Substitutions in a nanobody against a Salmonella DUF4376 protein

The target was a DUF4376 domain-containing protein from Salmonella enterica.

Target sequence: EIFADLKSGKYGEVKPFTVTPEMLTAAKAAKRAQINAWRDAQENGRTTCTYNGNTYDADKQSKYRLDDVIEAGGLPDGVKWTDARNNDIALSLSDLKALKKIMVVAMAIQGGKIHERQRRMKEDVDAMTDYKTVQNYIVGWGNTNGNG

Starting nanobody, numbered sequentially rather than by an antibody scheme: EVQLLESGGGLVQPGGSLRLSCAASGRTLGIFDIGWFRQAPGKGREFVATISWRGDSTYYGDSVKGRFTISRDNSKNTAYLQMNSLRAEDTAVYYCAALQPMSKRTPNPSKYGYWGQGTQVTVSS

The two are predicted to dock like this:
């Protein structure tokens, strides 16, 4: 067996540490798992959008709450919507519907960026042939702002 | 417009139980996180409990934790406060209130957009 041959020193001289194909494969699998964890964190992270000069959270929880308020026919008199900077803003039903459109677009754009980035990172890692290069590959947005 | 109406208050002996109700009219409670507050004579409003709009998360003031349970039934447009092991210091007017959407749940009454008129709870030894 090849394992026994390696133990016996059949290949001659003592060599410095040598990376096996199995170690490279495992390093790639570990890096892909790291990229998946990064993707999941970005998909649950903060996204914002702007409407009429105010900044609003544009995440799944905000969208779900906004959908329920629109379904209910809007905010009751005197009830306000708290924006991303903790300001309480009076929003009509028309405002809420406009905010939803902007929020959905912002979420879709960010989702597309996250998907493209994680795909590129996986392609980079998959194409690598050097164990240390895989281990040292930095998961993230790289030289771009990920909120971009 | 939303109107909140508390009920279920009354006179009870120490160690007794009461269940308060907060019924909404005009609009559904299902879009609001709901809080209960109380005010004893000569004191400011004290935070009692809050429940998320879907009913899946609760938070209690330290003085009532373990004794009071907040719940809601959105199909009946009502929130509840079950009060067990009542003590003399629980004597107060109890108010339900609706939190403004997307505000973080908070003991700060200034973030609550609608308030009921209150129901008296008296615990007398």
């Amino acid at each position: 067996e090849i394992f026994a041959d390696l133990k016996s020193g059949k290949y001659g001289e003592v060599k410095p540490f040598t990376v096996t194909p199995e170690m490279l494969t495992a390093a790639k699998a570990a890096k892909r798992a790291q990229i998946n964890a990064w993707r999941d964190a970005q998909e649950n992270g903060r996204t914002t959008c702007t409407y009429n000069g105010n900044t609003y959270d544009a995440d799944k929880q905000s969208k779900y709450r906004l959908d329920d308020v629109i379904e209910a026919g809007g905010l009751p008199d005197g009830v306000k919507w708290t924006d991303a900077r903790n300001n309480d803003i009076a929003l009509s039903l028309s405002d809420l519907k406009a905010l939803k459109k902007i929020m959905v677009v912002a979420m879709a754009i960010q989702g597309g960026k996250i998907h493209e980035r994680q795909r590129r990172m996986k392609e980079d890692v998959d194409a690598m042939t050097d164990y240390k290069t895989v281990q040292n590959y930095i998961v993230g947005w790289g030289n771009t702002n990920g909120n971009g | 417009e939303v109107q909140l109406l508390e009920s279920g208050g009354g006179l009870v002996q120490p160690g007794g139980s009461l269940r308060l109700s907060c019924a909404a009219s005009g609009r559904t409670l299902g879009i609001f996180d709901i809080g209960w507050f109380r005010q004893a004579p000569g004191k400011g409003r004290e935070f009692v409990a809050t429940i998320s709009w879907r009913g899946d998360s609760t938070y209690y003031g330290d003085s009532v934790k373990g004794r009071f349970t907040i719940s809601r039934d959105n199909s009946k447009n009502t929130a509840y406060l079950q009060m067990n092991s009542l003590r003399a210091e629980d004597t107060a007017v109890y108010y339900c209130a609706a939190l403004q959407p997307m505000s973080k749940r908070t003991p700060n009454p200034s973030k609550y957009g609608y308030w009921g008129q209150g129901t008296q709870v008296t615990v007398s030894s």

All structures and effects on binding described here were predicted by computation, and none was measured in a laboratory.

The starting nanobody served as the first template, the best design so far against which a mutant was compared. The first mutant changed Met102 to Phe in the binder's CDR3 loop, where methionine lay against the target's Ser62, Arg65, Trp81 and Thr82. What this substitution did to predicted binding was weaken it greatly. No reliable bound arrangement emerged, so there were no new contacts to read. A rigid ring probably could not follow a surface to which the slender, flexible methionine had adapted.

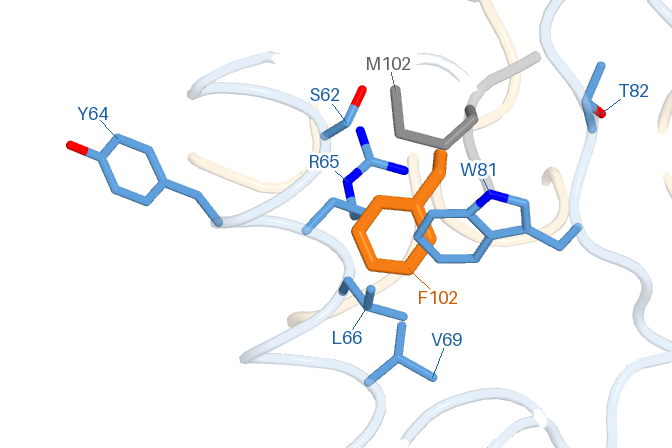
Met102 to Phe, laid onto the template's pose, with the old side chain gray, the new one orange, and target residues including Ser62, Arg65, Trp81 and Thr82 blue. In every panel, a dashed line is a polar contact in that particular model; the description keeps to bonds found in a majority of the models.

The second mutant changed Trp53 to Arg in CDR2, where the indole rested on the target's Tyr64 and Arg65. Upon this substitution, the complex was predicted to form far less readily. The binder could not be placed with confidence. In this template, losing a broad aromatic contact while bringing a positive charge near the target's Arg65 may have been too costly.

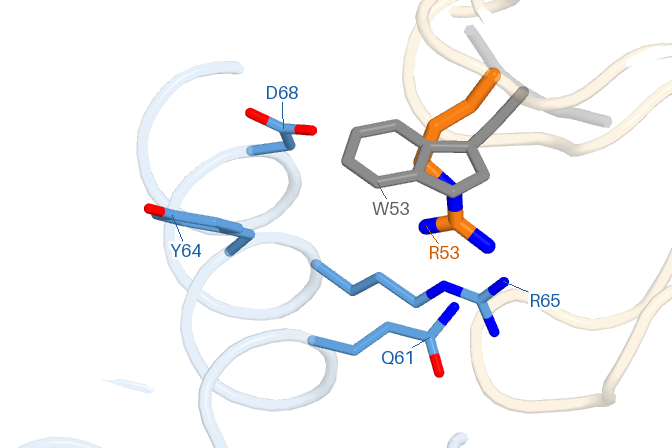
Trp53 to Arg, with the target's Gln61, Tyr64, Arg65 and Asp68.

The third mutant combined Trp53 to Arg, Gln100 to Leu and Met102 to Phe. The binder's Trp53 and Met102 both touched the target's Arg65, while Gln100, in CDR3, leaned on the target's Lys80. With these substitutions, the modelled hold on the target loosened sharply, and the binding position became uncertain. Two of the changes had each been damaging alone, so little could be learned about the leucine.

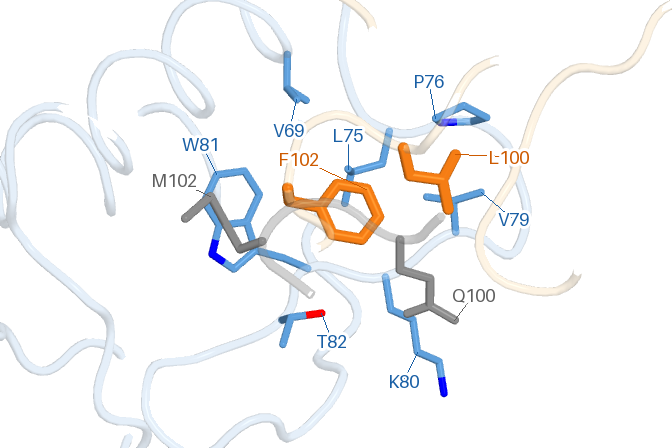
Met102 to Phe and Gln100 to Leu, with target residues including Val79, Lys80, Trp81 and Thr82.

Next came Met102 to Leu alone, again at the position touching the target's Ser62, Arg65, Trp81 and Thr82. I'd call it a heavy loser for predicted binding. It gave no trustworthy complex. Leucine is hydrophobic and close to methionine in size, which suggested that the site depended on the reach or unbranched shape of the side chain.

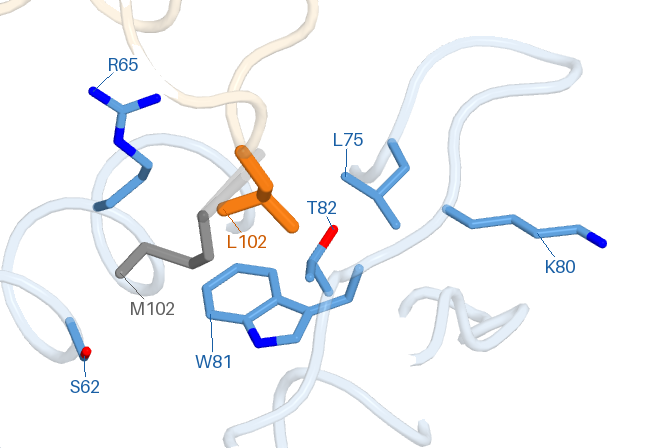
Met102 to Leu, with target residues including Ser62, Arg65, Trp81 and Thr82.

The fifth mutant changed Pro101 to Glu in CDR3. The proline sat against the target's Leu75, Val79 and Trp81, and its backbone hydrogen-bonded to that of Thr82 in a target strand. What glutamate did to computed binding was weaken it severely. Its contacts could not be established. A charge would be poorly accommodated among those nonpolar side chains, and the loop may also have needed proline's stiffness to meet the strand.

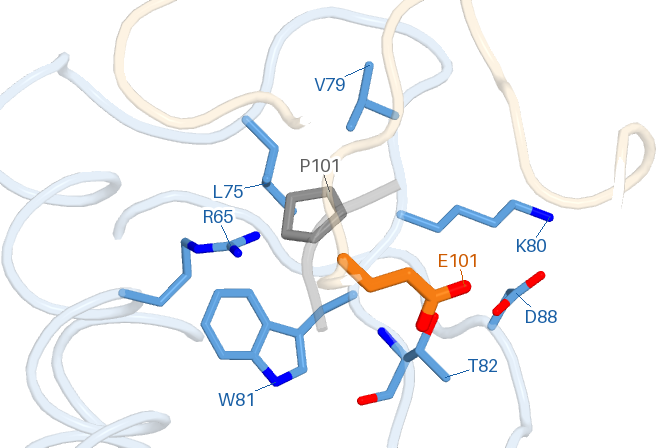
Pro101 to Glu, laid onto the template's pose, with target residues including Leu75, Val79, Trp81 and Thr82.

The sixth mutant carried Arg54 to Met, Met102 to Trp and Tyr114 to Leu. Arg54 in CDR2 only grazed the target's Tyr64, Met102 lay between helix and strand residues of the target, and Tyr114 in CDR3 rested on the target's Val79. Upon these substitutions, the complex was expected to form much less readily. No dependable structure resulted. The bulky tryptophan was a natural suspect, given the other results at position 102, but its effect was not isolated.

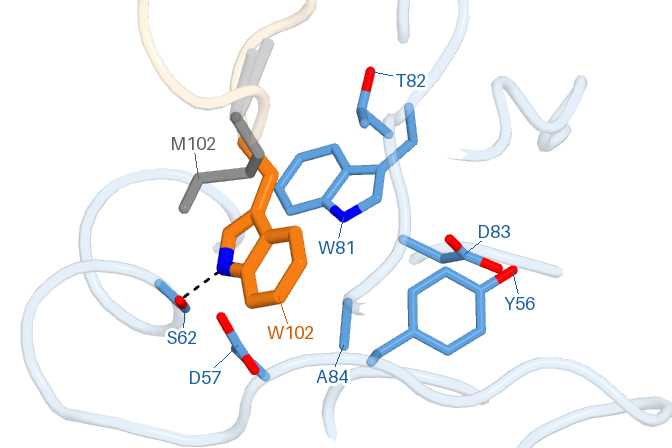
Met102 to Trp, with target residues including Ser62, Trp81, Thr82 and Asp83.

The seventh mutant joined Phe32 to Leu, Trp53 to Arg and Met102 to Gly. Phe32, in CDR1, touched the target's Val79, and the other two shared contact with the target's Arg65. With this set, the predicted hold plainly loosened, and the binder's placement was again unresolved. Glycine removed the whole side chain at position 102, a plausible cost, although the three effects could not be separated.

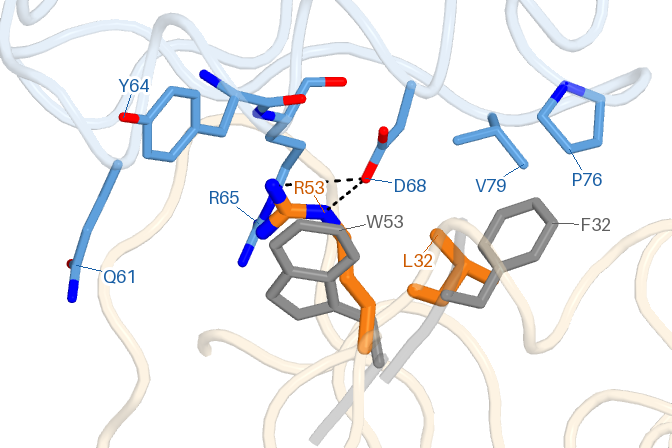
Trp53 to Arg and Phe32 to Leu, with target residues including Arg65, Asp68, Pro76 and Val79.

The eighth mutant changed Ser103 to Gln, at a CDR3 position that just brushed the target's Thr82. On the prediction, I'd call this a loser by a wide margin. No convincing bound structure was found, and so faint an original contact did not explain the loss. Perhaps the loop needed a small residue beside its Met102.

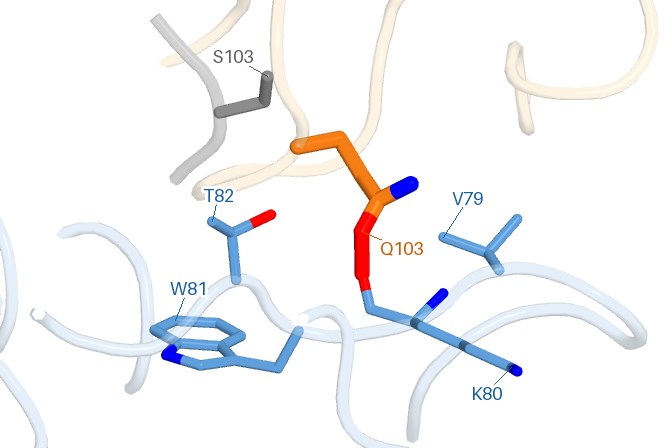
Ser103 to Gln, with the target's Val79, Lys80, Trp81 and Thr82.

The ninth mutant changed Asp33 to Trp in CDR1, where aspartate formed a salt bridge with the target's Arg65. The predicted effect on binding was to weaken it greatly. The tryptophan's contacts remained uncertain. It could not have kept the charge pairing, and its bulk may have crowded the neighbouring loops, so either could have been responsible.

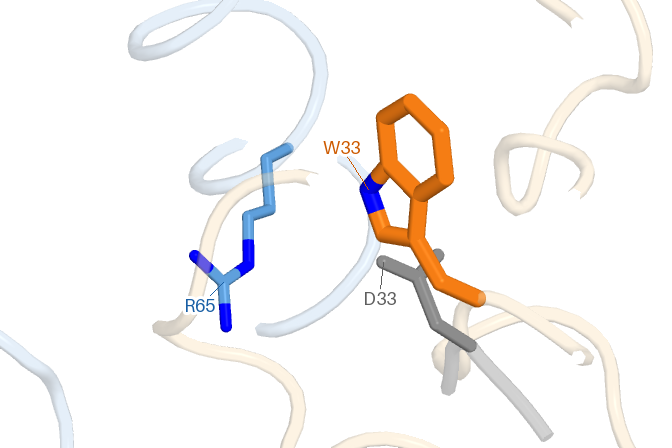
Asp33 to Trp, with the target's Arg65.

The tenth mutant changed Tyr114 to Val, shrinking the side chain that lay on the target's Val79. Upon this substitution, the modelled complex formed about as readily, and the template was kept. Valine scarcely reached the target's Val79, but the binder's Ser103 settled against the target's Thr82, and the binder's Lys111 gained a hydrogen bond to the target's Asn86. The aromatic ring appeared dispensable, possibly because those gains offset its loss.

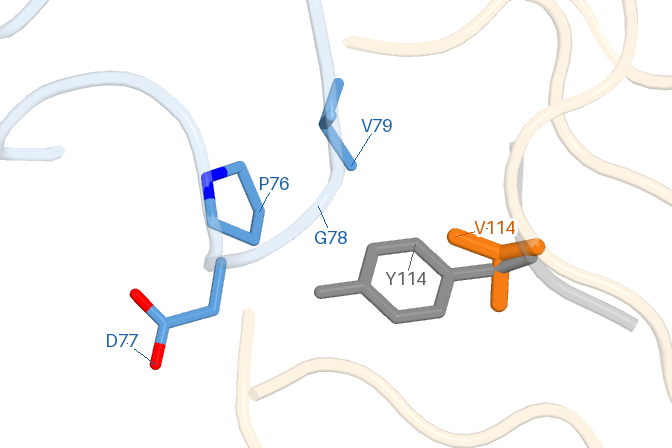
Tyr114 to Val, with the target's Pro76, Asp77, Gly78 and Val79.

The eleventh mutant changed Pro101 to Asp, replacing the ring that met the target's Leu75, Val79 and Trp81. With aspartate there, the computed hold loosened drastically. As with glutamate, no credible complex emerged. Acids of two lengths had now fared alike, consistent with a need for nonpolar contact, a constrained backbone, or both.

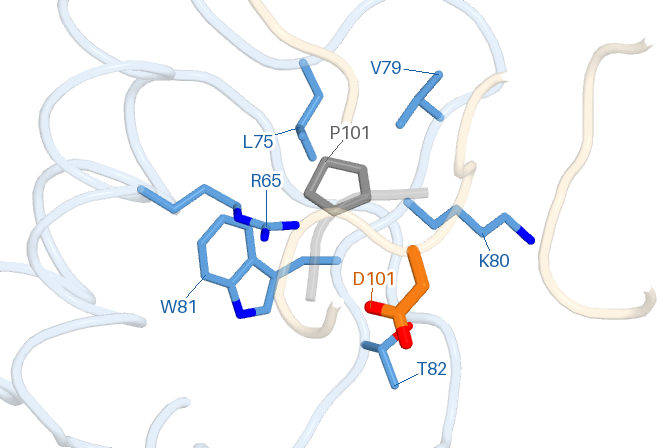
Pro101 to Asp, with target residues including Leu75, Val79, Trp81 and Thr82.

The twelfth mutant changed Lys111 to Arg in CDR3, where lysine had no lasting contact with the target. I'd call this a winner for predicted binding, and it became the template. Arginine made only a glancing contact with the target's Asn86, too little to explain the gain. Its longer reach and additional hydrogen-bond donors may have suited the polar patch around the target's Asn86 and Asp88.

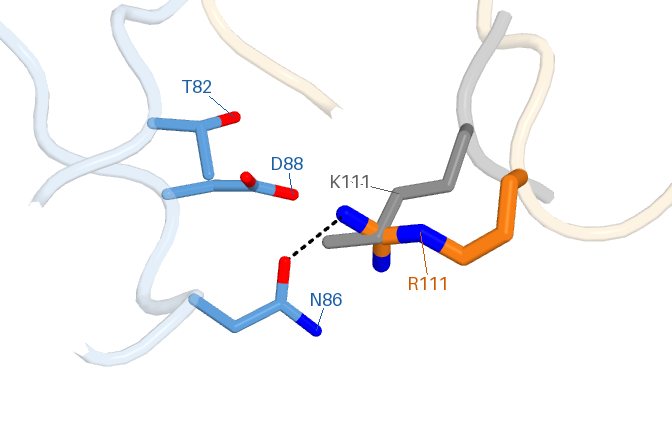
Lys111 to Arg, with the target's Thr82, Asn86 and Asp88.

On the template carrying Arg111, the next mutant changed Gln100 to Asn. Here glutamine lay against the target's Lys80 and hydrogen-bonded to its backbone. What the substitution did to predicted binding was strengthen it, and it too was carried forward. Asparagine kept both interactions and added a hydrogen bond to the target's Asp88, although the binder's Pro101 lost its packing against the target's Val79. The shorter side chain probably positioned the same amide group better for its partners.

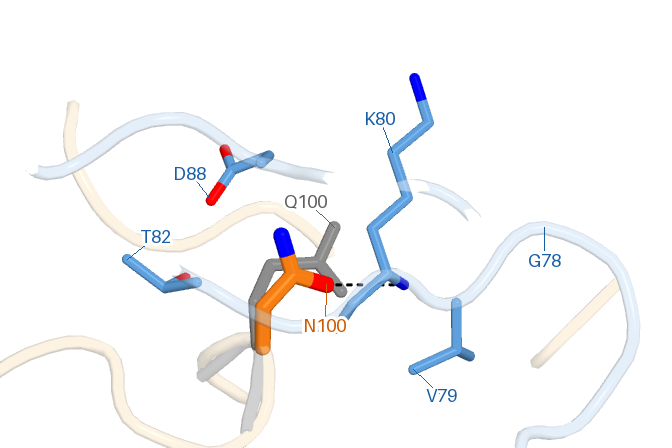
Gln100 to Asn, with target residues including Lys80, Thr82 and Asp88.

The fourteenth mutant changed Thr106 to Ile in the template holding Asn100 and Arg111. This CDR3 threonine made no persistent contact with the target. With isoleucine, the predicted hold loosened greatly, and the change was dropped. The new side chain made no steady contact either, but the binder lost hydrogen bonds from Arg111 to the target's Asn86 and from Tyr114 to the backbone of the target's Gly78. Its Phe32 replaced Ile31 against the target's Pro76, and its Pro101 gained contact with the target's Arg65 and Val79. The harm was presumably indirect, through the shape of the loop.

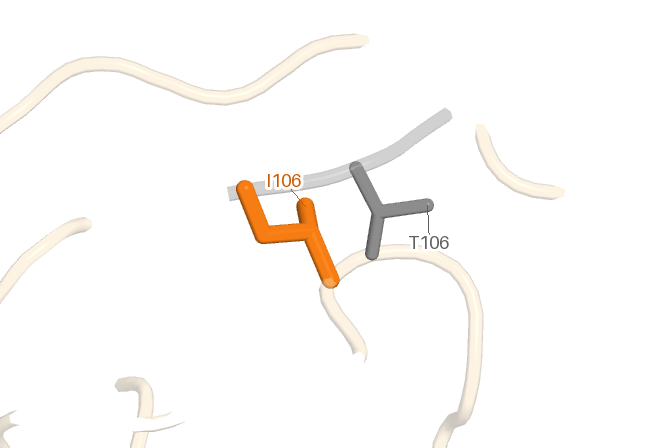
Thr106 to Ile, with no target residue near enough to be drawn.

The fifteenth mutant changed Arg105 to Gln, at another CDR3 position without a steady partner on the target. I'd call it a loser for modelled binding, so the template stood. Glutamine found no partner either, while the target's Asp68 lost a hydrogen bond from the binder's Trp53 and a salt bridge with its Arg54. The binder's Ile31 shifted from the target's Pro76 to Asp68, and its Phe32 and Pro101 picked up the target's Pro76 and Val79, respectively. The added packing apparently did not repay the lost polar bonds.

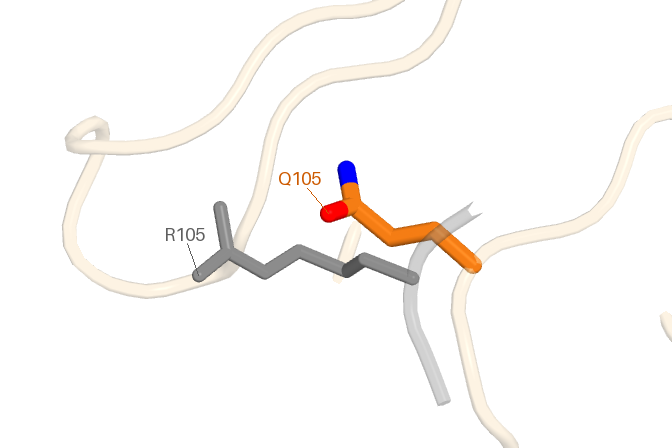
Arg105 to Gln, with no target residue close enough to appear.

The sixteenth mutant changed Thr28 to Ile in CDR1, where threonine rested on the target's Pro76. I'd call this roughly neutral for predicted binding, and it was not retained. Isoleucine made the same contact, suggesting that extra hydrophobicity offered little at this spot.

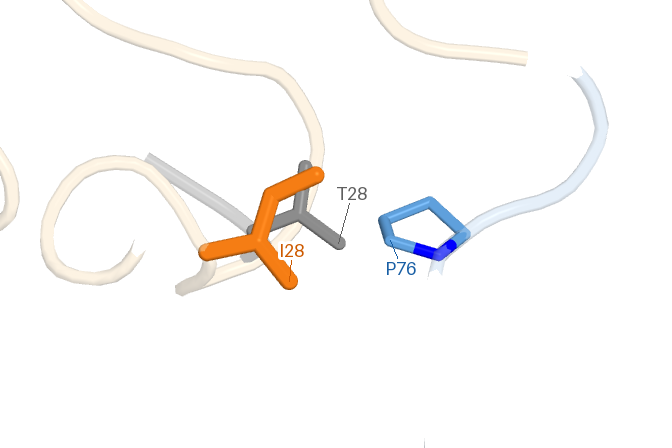
Thr28 to Ile, with the target's Pro76.

The seventeenth mutant combined Phe32 to Leu, Trp53 to Arg and Tyr114 to Leu. In the template, Phe32 and Tyr114 touched the target's Val79, and Tyr114 also hydrogen-bonded to the backbone of the target's Gly78. The binder's Trp53 lay on the target's Arg65 and hydrogen-bonded to its Asp68. What the three did to predicted binding was strengthen it, and all were kept.

The new Arg53 formed a salt bridge with the target's Asp68 and lay along the target's Arg65 despite their like charges. The binder's Leu114 still met the target's Val79, whereas its Leu32 made only faint contacts. Elsewhere, the binder's Arg27 gained a hydrogen bond to the backbone of the target's Leu75, its Ile31 moved from the target's Pro76 to Ala72, and its Pro101 reached the target's Arg65, which lost its salt bridge with the binder's Asp33. Since Trp53 to Arg alone had been very harmful in the starting design, arginine likely depended on the two leucines, the earlier CDR3 changes, or both. No single substitution could be credited.

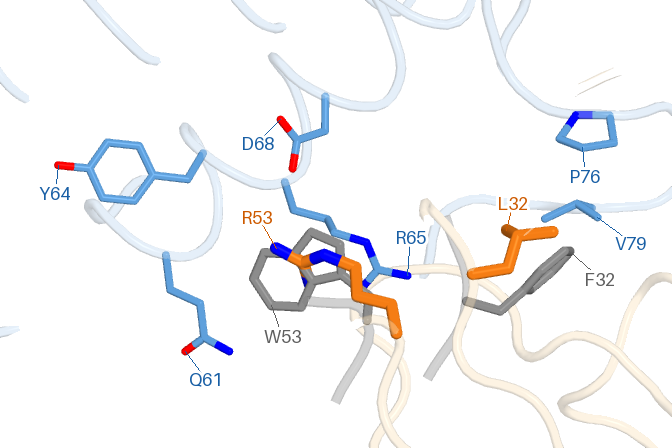
Trp53 to Arg and Phe32 to Leu, with target residues including Tyr64, Arg65, Asp68, Pro76 and Val79.

This mutant was the best design overall and was predicted to bind far better than the starting nanobody. It carried Phe32 to Leu, Trp53 to Arg, Gln100 to Asn, Lys111 to Arg and Tyr114 to Leu.

Final sequence: EVQLLESGGGLVQPGGSLRLSCAASGRTLGILDIGWFRQAPGKGREFVATISRRGDSTYYGDSVKGRFTISRDNSKNTAYLQMNSLRAEDTAVYYCAALNPMSKRTPNPSRYGLWGQGTQVTVSS

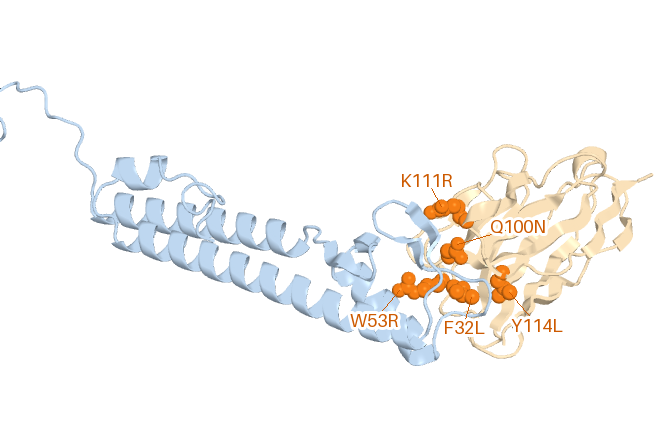
The whole final complex, with the target pale blue, the binder pale orange, and side chains that differ from the start as orange spheres.

The predictions favored a binder built around Pro101 and Met102 of CDR3. Proline covered the target's Leu75, Val79 and Trp81 and paired with the backbone of its Thr82, while flexible methionine spanned the target's Ser62, Arg65, Trp81 and Thr82. Beside this core, they favored a short amide at binder position 100, for the target's Lys80 and Asp88, and arginine at 111, which in the final complex hydrogen-bonded to the target's Asn86 and formed a salt bridge with its Asp88. The target's helix was met by the binder's Ile31 and Arg53, and the loop after it by the binder's Val2 and Arg27. Leucine at binder position 114 sufficed for the target's Val79.

On the binder, the predictions disfavored aromatic or branched replacements at 102, acids at 101, and the larger residues tried at 33 and 103. They also favored leaving Arg105 and Thr106 in place, although neither steadily touched the target. Arginine at 53 was favored only in company with the other retained substitutions, and was to be avoided as a lone change to the starting design.